# A nanobody against the strands of a DDE-type integrase

The surface this nanobody covers is made mostly of β-strands, bordered by a short loop and part of a helix. It mixes hydrophobic and charged side chains with backbone groups available for hydrogen bonding. It belongs to a DDE-type integrase/transposase/recombinase from Actinomycetes, and the sequence shown may be a single domain of that protein.

Target: MHDDPMQREFVTPAPNELWFSDITEHWTGEGKLYLCAVKDVFSNRIVDYSIDAQMTSSLAVSALNNAVLRRRDVAGCALHTDRGSPFRSRELQRALTGHRMTGSIGRDGA

Starting nanobody: QVQLQESGGGLVQAGGSLRLSCAASGNTDGIDLMGWYRQAPGKEREFVAAILYSGNTAYADSVKGRFTISRDNAKNTVYLQMNSLKPEDTAVYYCASIDNDYWGQGTQVTVSS

The two are predicted to dock like this:
């Protein structure tokens, strides 16, 4: 959550304008768990998250859908992510479009 | 700045129960995702459970069904109810504010056979 200096420099004037999402690994002694969290840049608060044993598109989609359900009024909100494969999936892009959101990936050129 | 204080650790017989508490103090308005990790001697620290201030929980498979994380937002306190304890649960248990990378000092849990 705190590993992107660019995310720490963003400021927005209102909630639900820019969300940041990242995936972290957690050991359980029997295998890995992946945690995908969605944070609102305005408040620097986690809106919601998901956890799964596999780092797939469903991990990211679940976190996004959980966050949207929590906040409800998200049209126009951008989701900024790193270049990890769960964030580049067609499934996530369809979910963003369905919520009237857009994606932003930490690379030049969109 | 946030301070995390764990309590409730100790020695318990296998099959027994123990409840850990983690009280947060200081600037607690930035505490969203709280969790518990544990570390046994010679092993890496591992995830146990997490809870968002809104109540959404997650658990490691090894503790699912036996441990329950909960929180009292009015008291800024997170709990870990540990039931059906096994010797393999012996570890130092750490409370964490996962999103802010704050950690408690740890509390020892020892499960004897």
């Amino acid at each position: 959550m705190h590993d992107d200096p660019m995310q720490r420099e963003f400021v927005t004037p209102a909630p639900n304008e820019l969300w940041f999402s990242d995936i972290t690994e957690h050991w359980t002694g029997e295998g890995k768990l992946y945690l995908c969290a969605v944070k609102d840049v305005f408040s620097n608060r986690i809106v919601d998250y998901s956890i799964d044993a596999q780092m797939t598109s469903s991990l990211a989609v679940s976190a996004l859908n959980n966050a949207v359900l929590r906040r409800r009024d998200v049209a126009g909100c951008a989701l900024h992510t790193d270049r990890g494969s769960p964030f580049r999936s067609r499934e996530l892009q369809r979910a963003l479009t369905g919520h009237r959101m857009t994606g932003s990936i930490g690379r030049d050129g969109a | 700045q946030v301070q995390l204080q764990e309590s409730g650790g100790g020695l318990v017989q296998a099959g027994g129960s123990l409840r850990l508490s983690c009280a947060a103090s200081g600037n607690t308005d930035g505490i969203d995702l709280m969790g518990w990790y544990r570390q046994a001697p010679g092993k890496e620290r591992e995830f146990v459970a997490a809870i968002l201030y809104s109540g959404n929980t997650a658990y490691a498979d090894s503790v699912k069904g036996r441990f329950t994380i909960s929180r009292d937002n009015a008291k800024n306190t997170v709990y870990l109810q540990m039931n059906s304890l096994k010797p393999e649960d012996t570890a130092v248990y750490y409370c964490a504010s996962i999103d802010n990378d704050y950690w408690g000092q740890g509390t020892q849990v020892t499960v004897s056979s």

Numbering runs sequentially along each chain and follows no antibody scheme. The structures are models, and every verdict on whether binding rises, falls or holds comes from computation rather than measurement.

At the start, the binder's CDR1 loop meets target L35, R45, I46 and Y49. CDR2 lies along the target stretch from R45 to I51 and reaches helical R70, while CDR3 touches target I46. The framework takes part too: binder Y37, E46, F47 and S62 cover the target from H26 to E30. Each design below makes one substitution in the template, meaning the best design so far.

## 1. Y59D

Q: What happens when Y59D replaces an aromatic ring in CDR2 with a short acid?

A: The design is predicted to bind worse. Binder Y59 has no lasting contact with the target, yet with aspartate the nanobody cannot be placed reliably. The contacts do not explain this, though the tyrosine may support the nanobody's own fold.

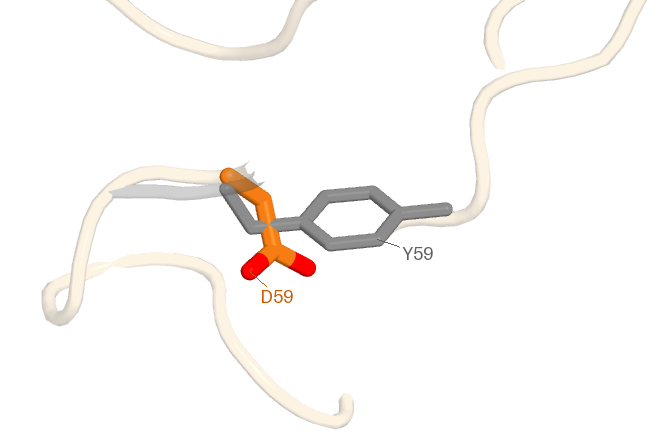
Y59D overlaid on the earlier pose, with the old side chain gray and the new one orange; target residues, blue in close-ups, are too distant to appear here. These views use one predicted model apiece and draw its polar contacts as dashes; some don't hold up in repeat predictions, and the text doesn't count them.

## 2. L52I

Q: How does L52I, which exchanges a CDR2 leucine for its isomer, fare?

A: The modelled interaction gets weaker. Binder L52 rests against target I46, D48 and Y49, whereas the isoleucine design has no dependable binding arrangement. The two are similarly hydrophobic, so shape probably matters: isoleucine branches closer to the backbone.

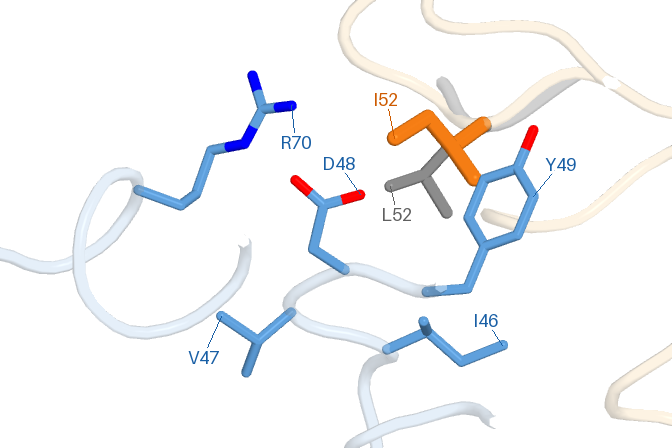
L52I overlaid on the earlier pose, with target I46, D48, Y49 and R70.

## 3. A50Y

Q: What does A50Y do by putting a large ring at the start of CDR2?

A: It is predicted to weaken binding greatly. Binder A50 only grazes target Y49, and with tyrosine the position of the nanobody becomes uncertain. A light contact need not mean spare room, and the ring may simply not fit.

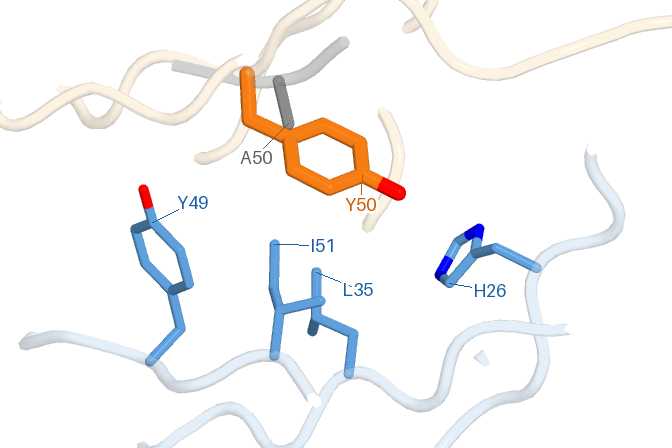
A50Y with target H26, L35, Y49 and I51.

## 4. S54N

Q: S54N trades a hydroxyl for an amide in CDR2. Which way does binding move?

A: This design is predicted to bind better, and it becomes the template. Binder S54 hydrogen-bonds to R70 on the target helix, while N54 lies against that arginine instead. The larger polar group may cover the long side chain well enough to outweigh the lost bond.

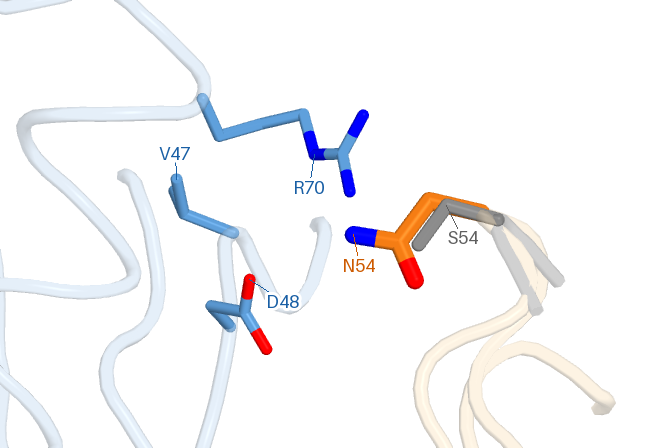
S54N with target V47, D48 and R70.

## 5. D32M

Q: What follows when D32M swaps a CDR1 acid for a flexible hydrophobic side chain?

A: Binding is predicted to weaken. Binder D32 sits against target R45 and I46, forming a salt bridge with the arginine and a hydrogen bond to the isoleucine's backbone. The methionine design yields no trustworthy complex, plausibly because its side chain cannot replace those polar links.

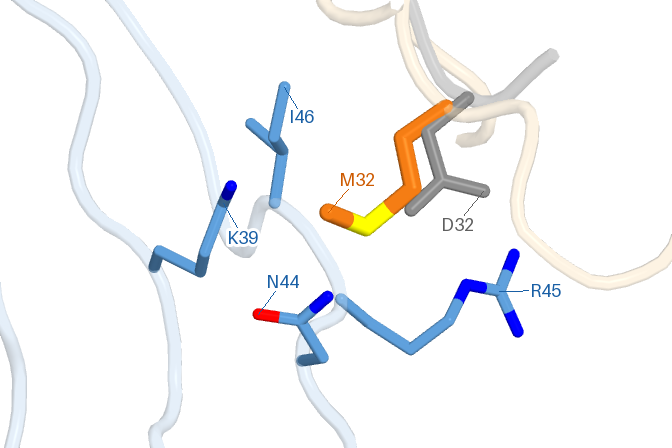
D32M overlaid on the earlier pose, with target K39, N44, R45 and I46.

## 6. Y53L

Q: In CDR2, Y53L exchanges a phenol for an aliphatic group. What is the effect?

A: The modelled interaction gets weaker. In the template, binder Y53 hydrogen-bonds to the backbone of target I46, but L53 keeps no consistent contact. Leucine is shorter and has no hydroxyl, which likely leaves it unable to engage the strand.

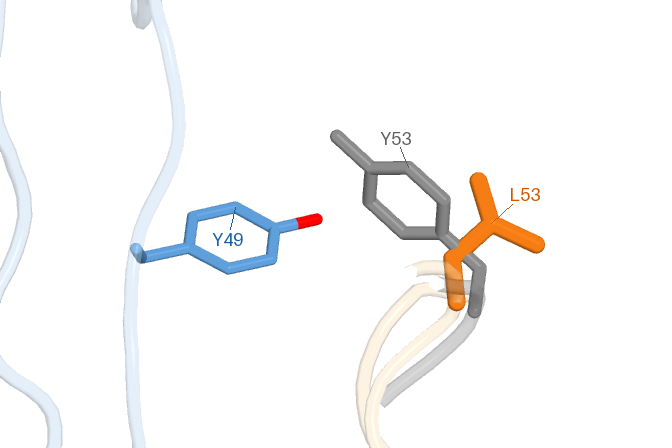
Y53L with target Y49, the old binder overlaid on the new pose.

## 7. D32E

Q: D32E keeps the CDR1 charge and adds a methylene. How does it compare?

A: It is predicted to bind worse. Binder E32 retains the salt bridge to target R45 and the hydrogen bond to the I46 backbone, but no longer nestles against I46. Charge alone seems insufficient, and the shorter aspartate probably allows a closer fit.

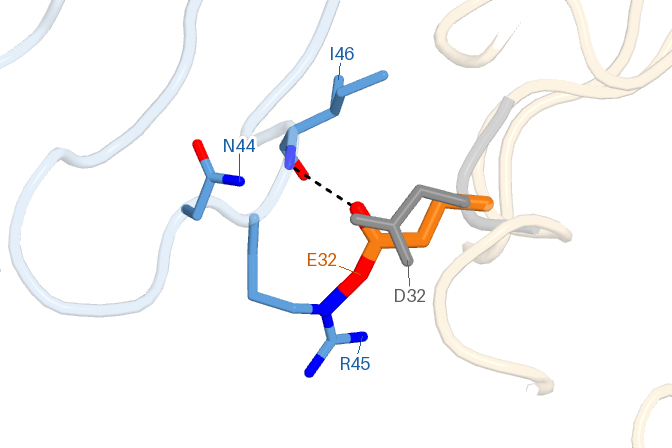
D32E with target N44, R45 and I46.

## 8. T57P

Q: What comes of placing a proline in CDR2 with T57P?

A: The substitution is predicted to strengthen binding, so it joins S54N in the template. Threonine and proline both merely brush target Y49, and binder F47 loses its contact with target I51. These contacts do not account for the gain. One possibility is that proline, by restricting the backbone, holds CDR2 in a shape suited to the strand.

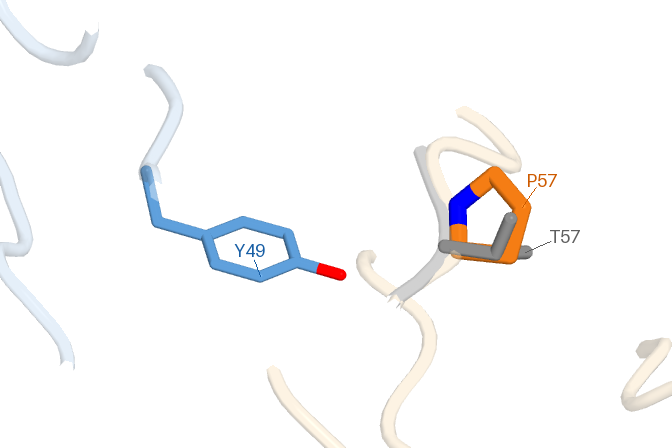
T57P beside target Y49.

## 9. I98Q

Q: I98Q makes a hydrophobic CDR3 position polar. How does the design respond?

A: It is predicted to bind far worse. Binder I98 makes only glancing contact with target H26, yet the glutamine design has no well-defined placement. So slight a contact hardly explains the loss; isoleucine may instead help to organize CDR3 against the nanobody's body.

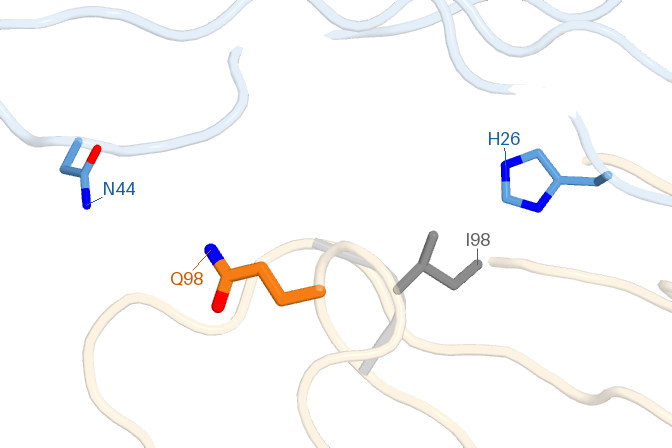
I98Q overlaid on the earlier pose, with target H26 and N44.

## 10. D32G

Q: What if D32G removes this CDR1 side chain altogether?

A: The modelled interaction gets much weaker, and no reliable complex emerges. Glycine has nothing to replace the aspartate's links to target R45 and the I46 backbone. Its extra flexibility may also loosen the loop.

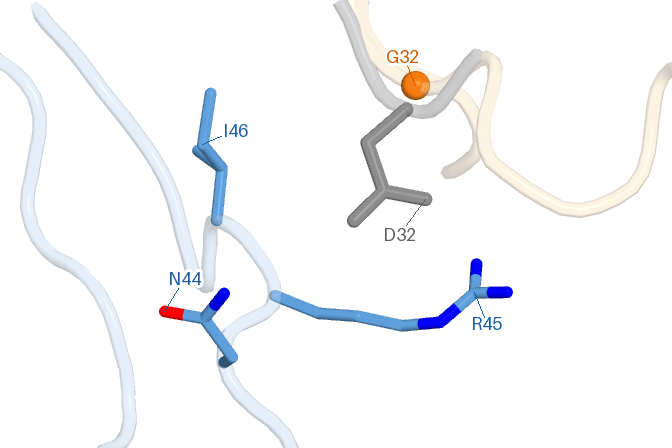
D32G with target N44, R45 and I46.

## 11. D32K

Q: D32K reverses the charge at the same position. What is the result?

A: A large weakening of binding is predicted. Where binder D32 pairs with target R45, lysine would bring one positive charge toward another. Repulsion is a reasonable inference, although the new design's placement is too uncertain to show it.

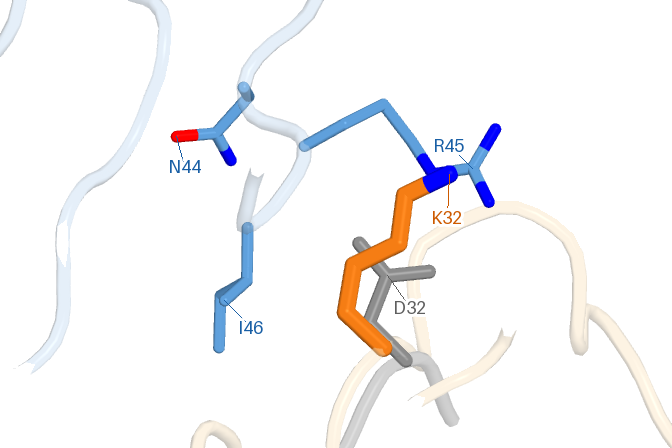
D32K overlaid on the earlier pose, with target N44, R45 and I46.

## 12. D32M with P57

Q: How does D32M behave now that the template carries T57P?

A: It is predicted to bind far worse than this template. Methionine again removes the carboxylate that engages target R45 and the I46 backbone, and again the complex is poorly defined. The CDR2 proline apparently cannot make up for that loss in CDR1.

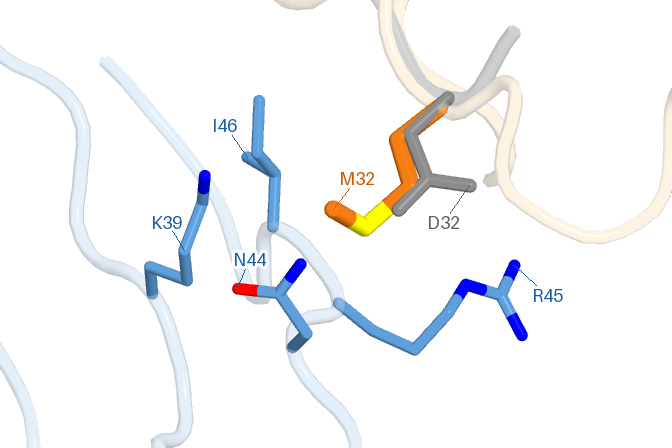
D32M overlaid on the earlier pose, with target K39, N44, R45 and I46.

## 13. D99S

Q: What does D99S do by replacing a CDR3 acid with a smaller, neutral residue?

A: It is predicted to weaken binding. Binder D99 leans on target I46, while S99 makes no persistent contact. Binder L33 also parts from target I46, binder F47 from target H26, and binder A60 from target T28. Such scattered losses suggest a shift in how the whole nanobody sits.

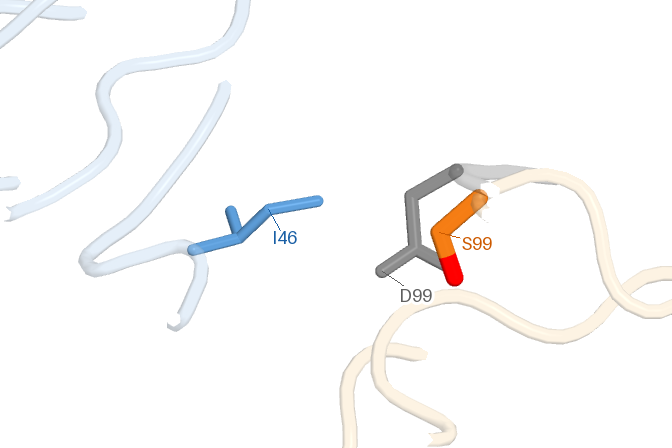
D99S beside target I46.

## 14. L52Y

Q: L52Y brings an aromatic ring into CDR2. How does that turn out?

A: The modelled interaction becomes far weaker. The leucine's contacts with target I46, D48 and Y49 give way to an uncertain binding mode. Taken with L52I, this suggests a space that suits leucine and tolerates neither earlier branching nor added bulk.

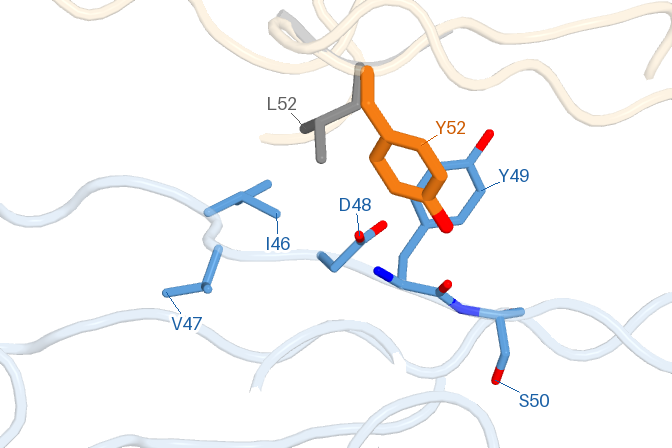
L52Y overlaid on the earlier pose, with target I46 through S50.

## 15. N56Y

Q: Further along CDR2, what happens when N56Y turns an amide into a phenol?

A: The design is predicted to bind much worse. Binder N56 hydrogen-bonds to target D48, lies against target Y49 and bonds to it through its own backbone. Y56 keeps the Y49 interactions but only presses against D48, hydrogen-bonding to target N66 instead. Binder F47 also regains target I51. The added contacts apparently fail to repay the lost D48 bond or the cost of fitting a large ring.

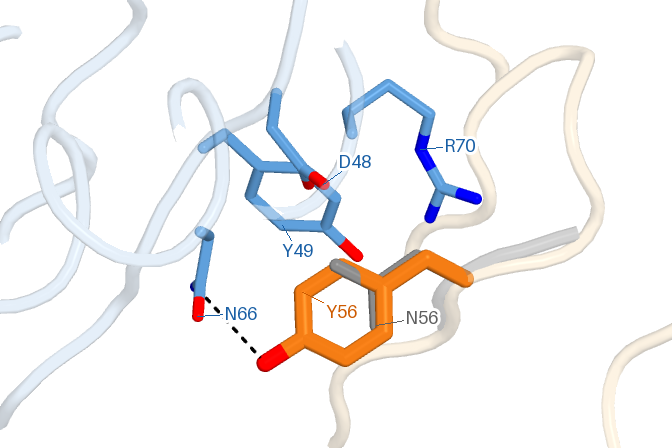
N56Y with target D48, Y49, N66 and R70.

## 16. N56H

Q: And what happens when N56H puts an imidazole there?

A: The modelled interaction gets stronger, and N56H is carried into the template. Binder H56 preserves the hydrogen bond to target D48 along with the Y49 interactions. Elsewhere, binder F47 regains target I51, binder L33 leaves target I46, and binder D61 comes near the like-charged target E30.

Since the I51 contact also returns with tyrosine, it cannot by itself explain the gain. Histidine may offer a compact ring for target Y49 while still donating a hydrogen bond to D48.

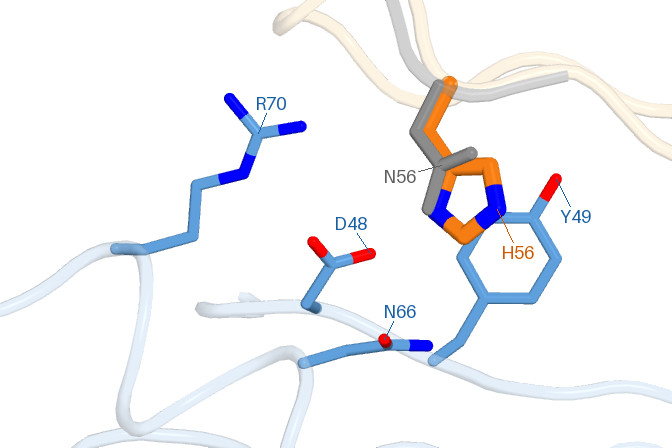
N56H with target D48, Y49, N66 and R70.

## 17. A58N

Q: A58N adds an amide to a small CDR2 residue. What does that change?

A: Binding is predicted to get worse. Binder N58 keeps the alanine's backbone hydrogen bond to target Y49 and its contacts with Y49 and I51, and adds a side-chain bond to Y49. However, binder F47 loses target H26, and binder Y53 loses its bond to the target I46 backbone. The larger residue may nudge the interface out of position, at a cost not offset by binder D61 moving away from target E30.

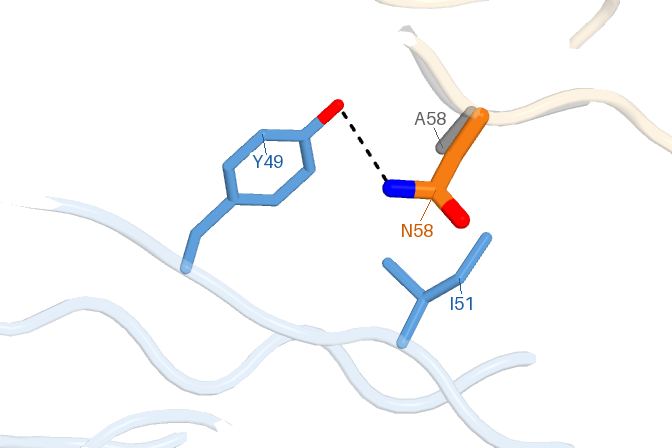
A58N with target Y49 and I51.

## 18. G30N

Q: What is the effect of giving a CDR1 glycine a side chain with G30N?

A: Predicted binding is essentially unchanged, and the template keeps its glycine. Binder G30 skims target R45, and N30 skims both S43 and R45. The position seems to lie at the rim, where asparagine fits but adds little.

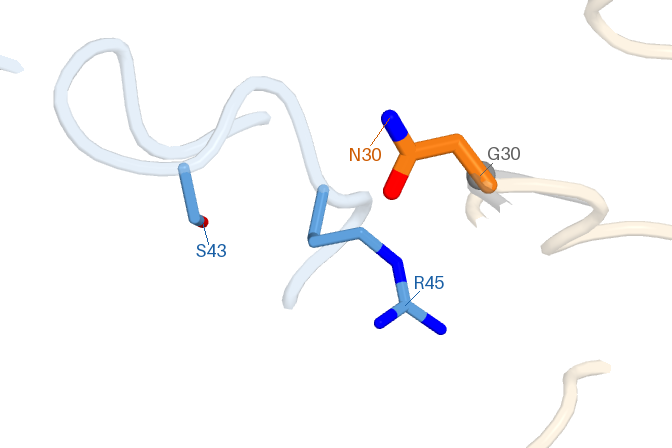
G30N with target S43 and R45.

## 19. D32A

Q: How does the design fare when D32A trims the CDR1 aspartate to a methyl group?

A: It is predicted to bind far worse, with no convincing placement on the target. Alanine cannot reproduce the aspartate's bonds to target R45 and the I46 backbone. Because it lacks glycine's unusual flexibility, the missing carboxylate is the likelier cause of both results.

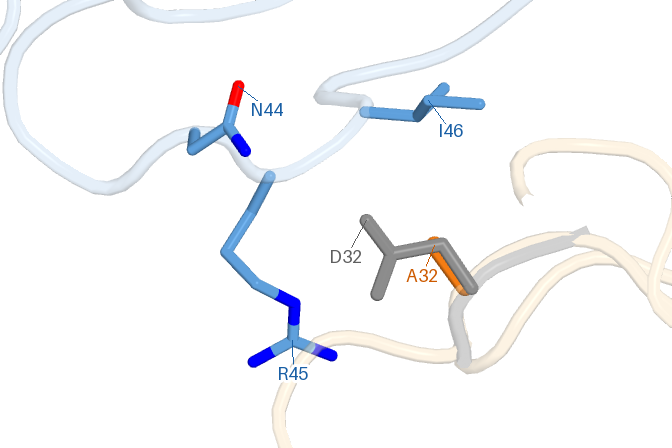
D32A overlaid on the earlier pose, with target N44, R45 and I46.

## What this target wants from a binder

The best design carries S54N, N56H and T57P, all in CDR2. It is predicted to bind far better than the starting nanobody, and its interface is modelled with confidence.

Final nanobody: QVQLQESGGGLVQAGGSLRLSCAASGNTDGIDLMGWYRQAPGKEREFVAAILYNGHPAYADSVKGRFTISRDNAKNTVYLQMNSLKPEDTAVYYCASIDNDYWGQGTQVTVSS

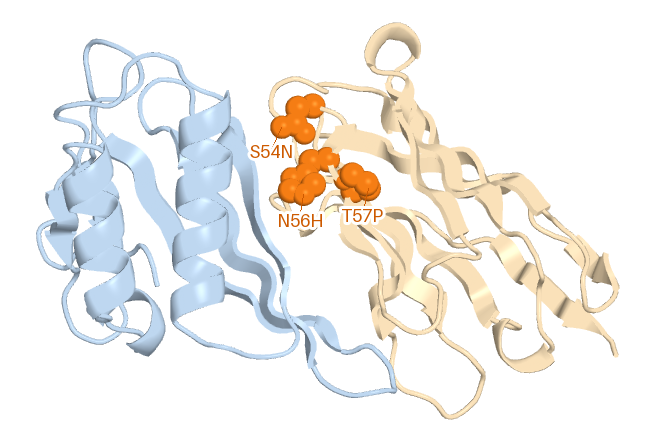
The whole final complex, with the target pale blue, the binder pale orange and the side chains that differ from the start as orange spheres.

The predictions favor a short acid at binder position 32, facing target R45 and the I46 backbone. Glutamate falls short there, as do all the neutral and positive replacements tried. Along the same target stretch, they favor leucine at binder position 52, a hydrogen-bonding tyrosine at 53, and a compact donor to target D48 at 56, preferably histidine. Asparagine at 54 suits target R70, proline is preferred at 57, and positions 50 and 58 do better as alanine than with the larger residues tried.

They also favor keeping binder D99 against target I46, and retaining binder Y59 and I98 despite their having little or no direct contact. Binder L33 lies against target L35 and Y49, while framework Y37, E46, F47 and S62 hydrogen-bond to the target from H26 to E30. These positions form part of the modelled interface, but no substitution tests them.

The changes to avoid, on these predictions, are removing the acid at 32, placing tyrosine at 50, 52 or 56, and gaining a new hydrogen bond at the expense of those already made to the target strand.